Engineer: The target is General stress protein 26 from Bacillaceae: MMSTDLKSKITAMFSDHHIGTLATIRRDRPYSRFMLFFHEELTLFCATNEHTHKIEDIKTNPHVHILLGMEGGSWSSPYVEIEAEASFENNNDYKQKFWNEKLSEWIKSPDDPNYLLLKLTPTTIRYFEKAGAAAEVWEG

The starting nanobody, numbered sequentially along its chain, is: EVQLVESGGGLVQPGRSLTLSCAASGFTLLDNFLGWYRQAPGKQRELVAAILGQYTHYADSVKGRFTISRDNAKNSIYLQMNSLRPEDTALYYCAAFDDDRITMYWGQGTQVTVSS

Backbone model:
């Protein structure tokens, strides 16, 4: 069950934090890296290069975890833990929407043959007002 | 051997500017999470600014006053600090996350003191 207040808090987190971590599973072990996240509603997107280990991980196991809001380590600031299913978004309109010139070091243009857009569909989002708080839980 | 070395700290008057620099060796900064953190006496370390690629994030207390940037040719990151306030007084650290080793590297810190 989602309240309007909880959805607003989560959406604010997604709008305020583009840098977060993505955890993937590789041979039953977790691997994490910082990624850039963009959103539409509660769905998250990452523009990536197809020649990375995380893509191989996702093809084998699409269950991923995302942490937003903790890059600074402030124990008094809100953060979210997100359980999600990863898939590949092939729609060119979405690839155009989420590409921009700031990504050009990794992806030369929205038509770059190495450009791969990850779609991250949350199954559970846990919002924490601060470290140690009880989670406010959204279920997909 | 990975090293991060900060420079550019000092004593400045309120309203003035400083530029902090962080040079990396043994580690290529390009695709990694990079950040400036600060710790005032008796306080927890907090993020000041982060950069990944060309995307940035700032603590609310410094938005509009501080700018993080990266120079790949010099393997360095910078923090431009404008309109400095006494509450910006802290030890400033640069940090870089190494995706391959899954670890955060930290510099030794550079002191910024904003006082009349």
């Amino acid at each position: 069950m989602m309240s309007t207040d909880l959805k607003s808090k989560i959406t604010a987190m997604f709008s305020d934090h583009h840098i977060g971590t993505l955890a993937t599973i590789r041979r039953d072990r977790p691997y994490s890296r910082f990624m850039l996240f963009f959103h539409e509603e509660l769905t998250l997107f990452c523009a990536t290069n197809e020649h990375t280990h995380k893509i191989e991980d996702i093809k084998t196991n699409p269950h991923v975890h995302i942490l937003l809001g903790m890059e600074g380590g402030s124990w008094s600031s809100p953060y979210v833990e997100i359980e999600a299913e990863a898939s590949f978004e092939n729609n060119n309109d979405y690839k155009q929407k989420f590409w921009n010139e700031k990504l050009s070091e990794w992806i030369k243009s929205p038509d770059d043959p190495n450009y791969l857009l990850l779609k991250l569909t949350p199954t559970t989002i846990r919002y924490f007002e601060k470290a140690g708080a009880a989670a406010e839980v959204w279920e997909g | 051997e990975v090293q991060l070395v900060e420079s550019g700290g000092g004593l400045v008057q309120p309203g003035r500017s400083l530029t902090l620099s962080c040079a990396a060796s043994g580690f290529t900064l390009l695709d990694n999470f990079l950040g400036w953190y600060r710790q005032a006496p008796g306080k927890q370390r907090e993020l000041v600014a982060a950069i990944l690629g060309q995307y940035t994030h700032y603590a609310d207390s410094v938005k509009g006053r501080f700018t993080i940037s990266r120079d790949n040719a010099k393997n360095s990151i910078y923090l431009q600090m404008n309109s400095l306030r006494p509450e910006d007084t802290a030890l400033y650290y640069c940090a870089a996350f190494d995706d391959d080793r899954i670890t955060m590297y930290w510099g030794q810190g550079t002191q910024v003191t904003v006082s009349s």

Analyst: Every structure and binding effect here is predicted, and none is measured.

Engineer: What does Y55→I do in the binder's CDR2?

Analyst: It is expected to reduce affinity sharply. The tyrosine lies against target L36, F38, K102 and L103 and hydrogen-bonds to N100. The mutant cannot be placed reliably, but the shorter isoleucine probably covers less of that patch, and its side chain cannot hydrogen-bond.

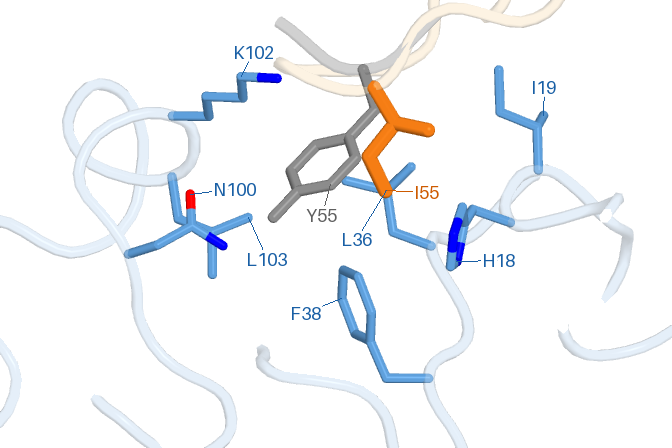
Y55→I is laid onto the earlier pose, with the old side chain gray, the new one orange and target residues, including L36, F38 and N100, blue. In every panel, a dashed line is a polar contact in that particular model; only those that persist from model to model count as bonds in the text.

Engineer: How about F33→D + L52→M?

Analyst: Predicted affinity is far lower. Binder F33 in CDR1 and L52 in CDR2 both rest on target I19 and F34. A carboxylate beside those nonpolar groups is plausibly costly, though there is no dependable pose and the two mutations cannot be separated.

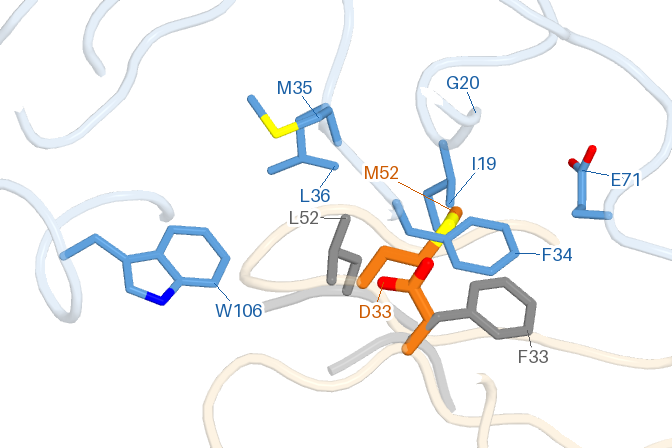
F33→D + L52→M is overlaid on the earlier pose near target I19, F34, M35 and L36.

Engineer: And Y55→I together with H57→Q?

Analyst: That is a predicted loss. I55 keeps target L36 and K102 but gives up F38, L103 and N100. Binder Q57 hydrogen-bonds to target E71, whereas histidine bonds to the backbone of D16. The loss is smaller than with Y55→I alone, so glutamine may partly compensate.

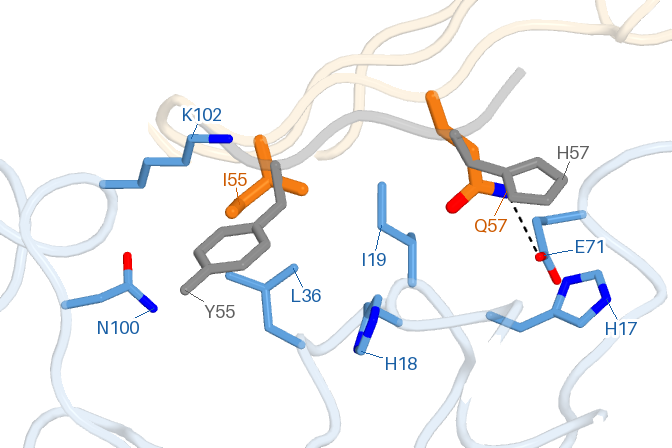
Y55→I + H57→Q is shown with target L36, E71 and K102.

Engineer: What happens with D31→K + Y55→H?

Analyst: This mutant is expected to be a much weaker binder, and its placement is uncertain. Binder D31 in CDR1 touches and hydrogen-bonds to target W106. Lysine there is longer and oppositely charged, while histidine at 55 offers target L36 and F38 a smaller, more polar ring. Either could be responsible.

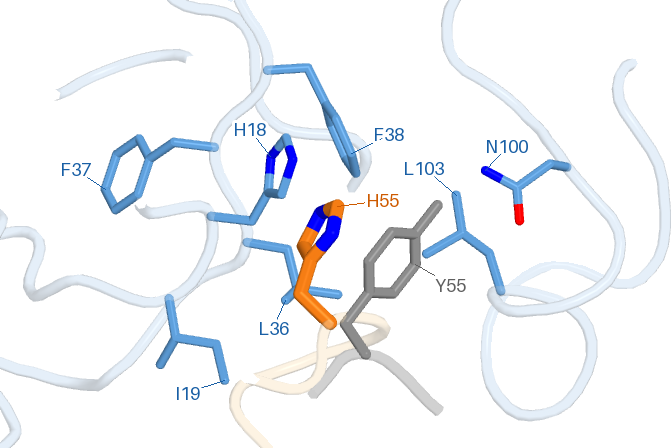
Y55→H is superimposed on the earlier pose beside target L36, F38 and N100.

Engineer: What about L30→I + L52→R?

Analyst: The pair is predicted to be very harmful. Binder L30 only grazes target E105, while L52 nestles among I19, F34, M35 and L36. A long, charged arginine in that hydrophobic patch seems the likelier problem, but no trustworthy structure confirms it.

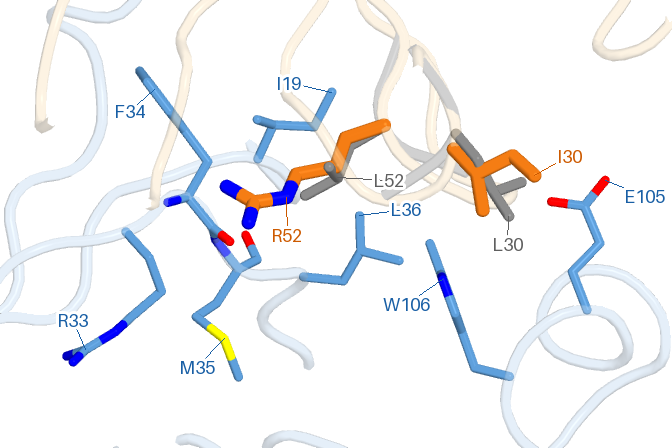
L30→I + L52→R is laid onto the earlier pose near target I19, F34, L36 and E105.

Engineer: How does F33→L fare alone?

Analyst: It brings a large predicted loss. Binder F33 contacts target I19, F34 and E71, and the leucine mutant has no well-defined binding position. Since leucine is also hydrophobic, the site appears to need the breadth of an aromatic ring.

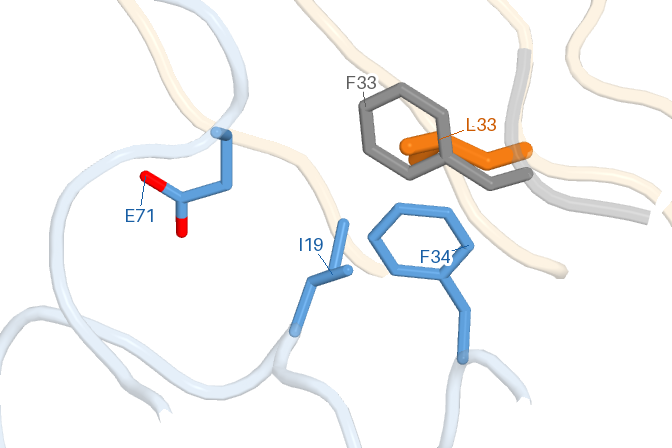
F33→L is shown with target I19, F34 and E71.

Engineer: And D99→E, in CDR3?

Analyst: Predicted affinity is about the same. Aspartate just brushes target R33 and F34. The longer glutamate lies against R33 but forms no salt bridge, which may be why it adds little. The starting design remains the current lead.

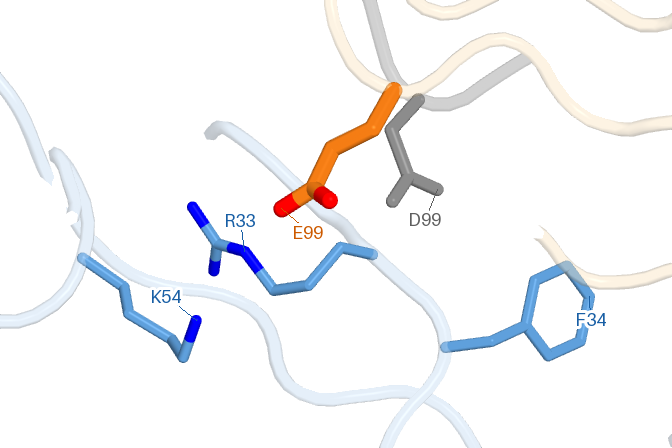
D99→E appears beside target R33, F34 and K54.

Engineer: What does D31→T do?

Analyst: It is expected to reduce affinity greatly. Aspartate hydrogen-bonds to target W106, whereas threonine leaves the complex without a reliable model. Its branch close to the backbone might crowd the tryptophan or distort the loop, though that is conjecture.

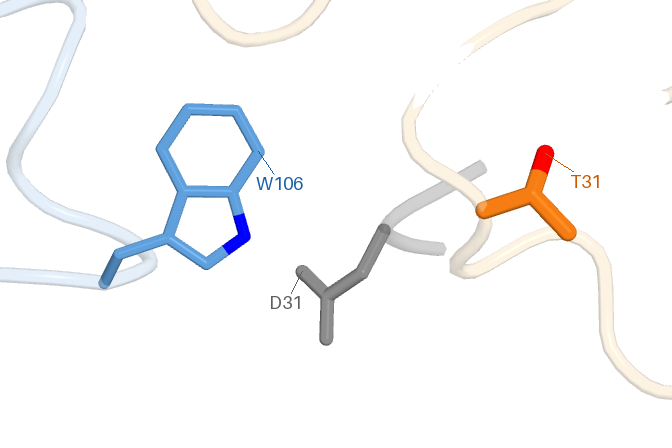
D31→T is overlaid on the earlier pose next to target W106.

Engineer: What comes of F33→V + Y55→L?

Analyst: Predicted affinity is much lower, with no credible pose. The binder loses one ring facing target I19 and F34 and another facing L36 and F38. This agrees with the single mutations at these positions, where aliphatic side chains seem poor substitutes.

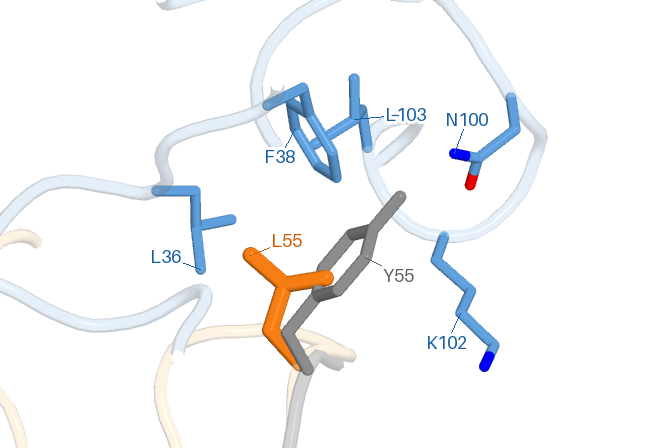
Y55→L is set onto the earlier pose among target L36, F38, N100 and K102.

Engineer: And Y55→F?

Analyst: A large loss is predicted. Phenylalanine lacks only the hydroxyl, yet the mutant cannot be placed with confidence. That suggests tyrosine's polar tip matters, whether through its hydrogen bond to target N100 or its fit to the surroundings.

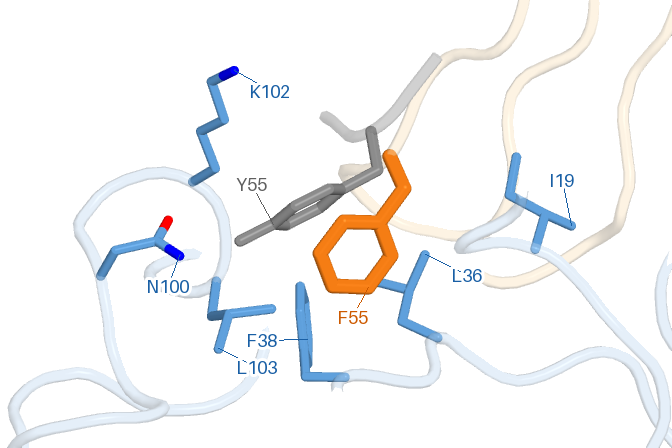
Y55→F is laid onto the earlier pose by target L36, F38 and N100.

Engineer: What about I102→E, in CDR3?

Analyst: It is expected to enhance affinity. Isoleucine hardly reaches target Y31, whereas glutamate forms salt bridges with target R26 and R33 and touches H53, so complementing this basic patch probably explains the gain. Elsewhere, binder D31 adds hydrogen bonds to target S104 and the W106 backbone, and binder F97 meets R33, although Y55 loses its bond to N100. This mutant becomes the current lead.

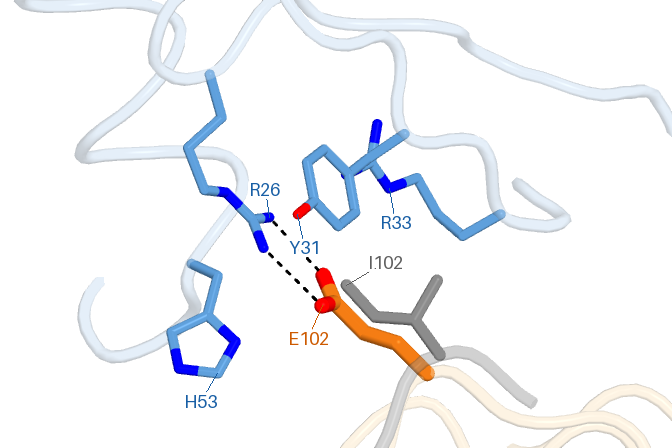
I102→E is shown with the old binder laid onto the new pose, near target R26, Y31, R33 and H53.

Engineer: On that background, how does F33→Y + H57→E do?

Analyst: Predicted affinity is higher. Binder Y33 keeps the ring contacts with target I19 and F34. Binder H57 sits against target E71, but E57 instead lies on H17 and I19 and hydrogen-bonds to H17. Meanwhile binder L52 reaches target W106, and D31 loses its two new hydrogen bonds and comes close to the target's acidic E105. The contacts change more at 57 than at 33, but neither mutation is isolated. Both join E102 in the current lead.

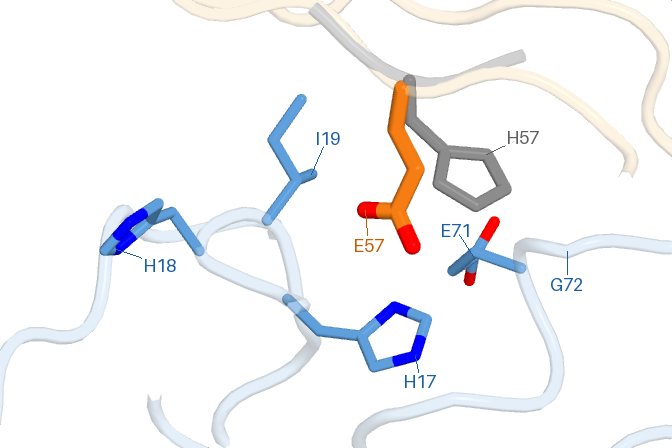
H57→E is shown with target H17, H18, I19 and E71.

Engineer: What is the effect of Y55→E + F97→G?

Analyst: The result is expected to be a far weaker binder. In the current lead, Y55 spans target H18, I19, L36, F38 and K102 and again bonds to N100, while F97 in CDR3 covers target R33 and F34. No reliable pose emerges, but trading two rings for a charge and a glycine presumably removes much of that packing.

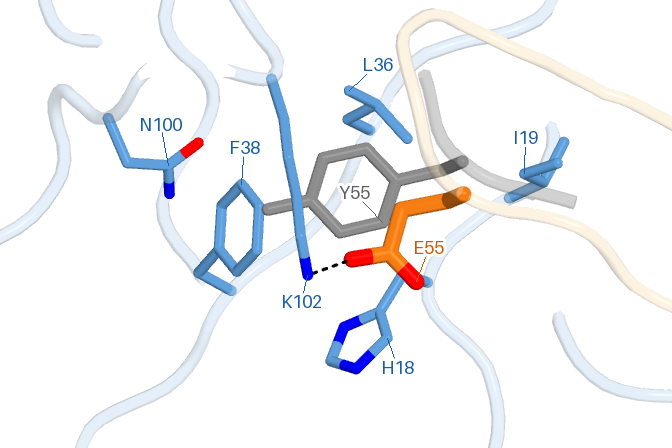
Y55→E appears among target H18, I19, L36, F38 and N100.

Engineer: And L30→K + D31→G?

Analyst: That is a predicted gain. Binder K30 lies against target E105, which leucine only skims, though no salt bridge appears. G31 removes a negative charge near E105 and hydrogen-bonds through its backbone to target W106. Better charge matching is a plausible reason, and glycine may fit where threonine does not, but the credit cannot be divided. Both mutations are carried into the current lead.

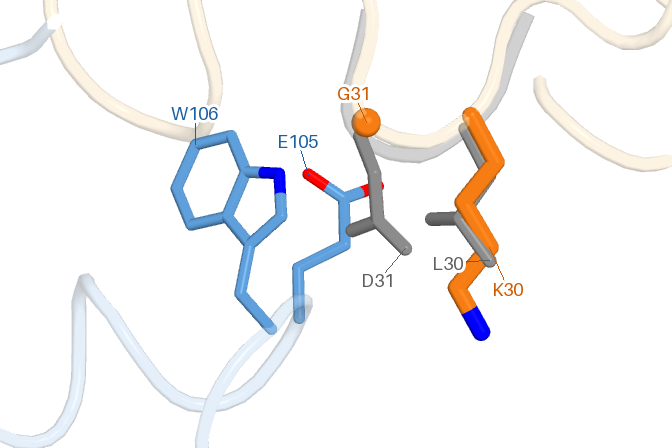
L30→K + D31→G is shown beside target E105 and W106.

Engineer: How about Q54→L + F97→Y?

Analyst: Together they are predicted to be harmful. Binder L54 touches target K102 as glutamine does, and Y97 keeps target R33 and F34 while adding a hydrogen bond to the S32 backbone. However, binder E102 loses its salt bridge to R33, which may outweigh the new bond.

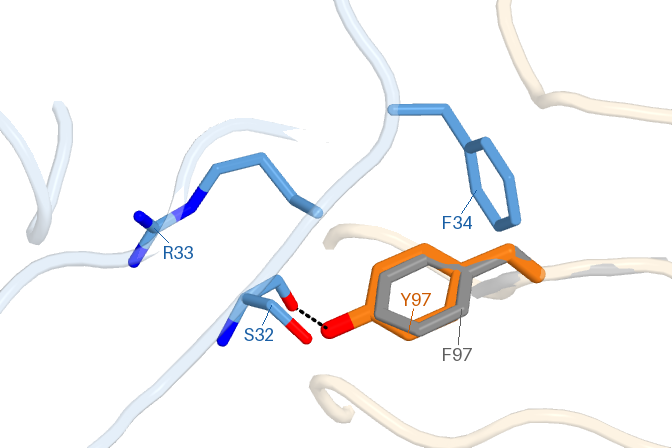
F97→Y is shown with target S32, R33 and F34.

Engineer: What does I51→D + F97→Y give?

Analyst: Predicted affinity is far lower, and the binding position is unresolved. Binder I51 has only glancing contact with target I19, so its interface contacts explain little. Aspartate might disturb the nanobody's own packing beneath CDR2, and Y97, facing target R33 and F34, may contribute too.

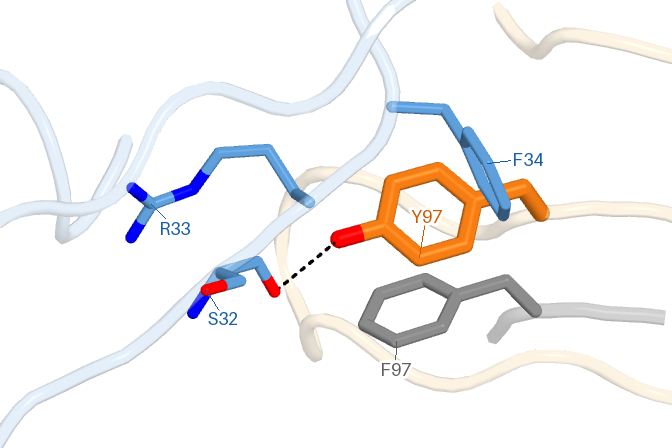
F97→Y is drawn next to target S32, R33 and F34.

Engineer: And L52→F + F97→L?

Analyst: This pair is expected to reduce affinity severely. Binder F52 meets the same target residues as leucine: I19, F34, M35, L36 and W106. L97 keeps F34 but loses R33, binder M104 leaves F34, and binder E57 ends up near the like-charged target E71. Extra bulk at 52, less coverage at 97 or both could be shifting the fit.

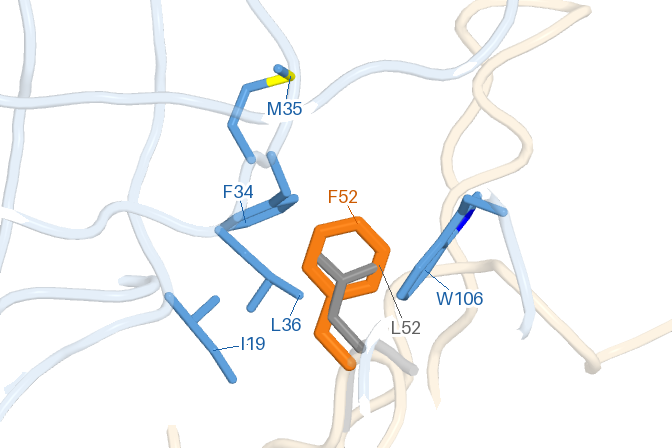
L52→F is shown among target I19, F34, M35, L36 and W106.

Engineer: Which design comes out best overall?

Analyst: The one carrying L30→K + D31→G + F33→Y + H57→E + I102→E. Its interface is modelled confidently, and its predicted affinity is far higher than that of the starting design. Its sequence is: EVQLVESGGGLVQPGRSLTLSCAASGFTLKGNYLGWYRQAPGKQRELVAAILGQYTEYADSVKGRFTISRDNAKNSIYLQMNSLRPEDTALYYCAAFDDDRETMYWGQGTQVTVSS

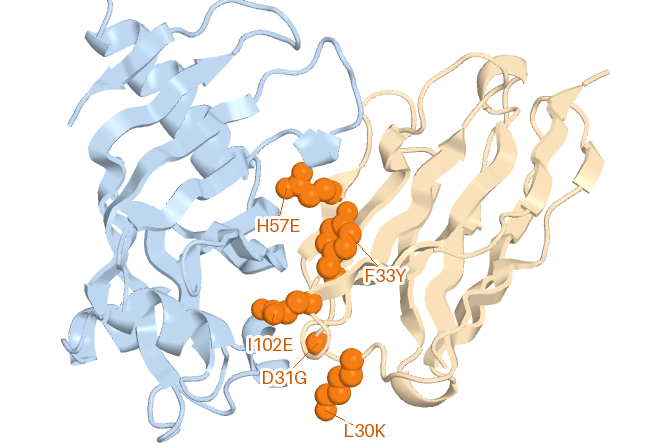
The whole final complex is shown with the target pale blue, the binder pale orange and the side chains that differ from the start as orange spheres.

Engineer: So what does this target want from a binder?

Analyst: The predictions favor close packing over target I19, F34, L36 and F38, supplied by an aromatic ring at binder position 33, leucine at 52, tyrosine specifically at 55 and phenylalanine at 97. The evidence for 52 and 97 comes only from paired mutations.

Around that core, they favor complementary polar groups. The clearest case is glutamate at binder 102, facing target R26 and R33. Paired mutations also support glutamate at 57 beside target H17, and lysine at 30 with glycine at 31 beside target E105 and W106, where the binder's framework R70 makes a salt bridge to E105.

They argue against aliphatic replacements for the rings, charged residues in the hydrophobic core, threonine at 31, and changes that cost binder E102 a salt bridge, even when a hydrogen bond is gained nearby.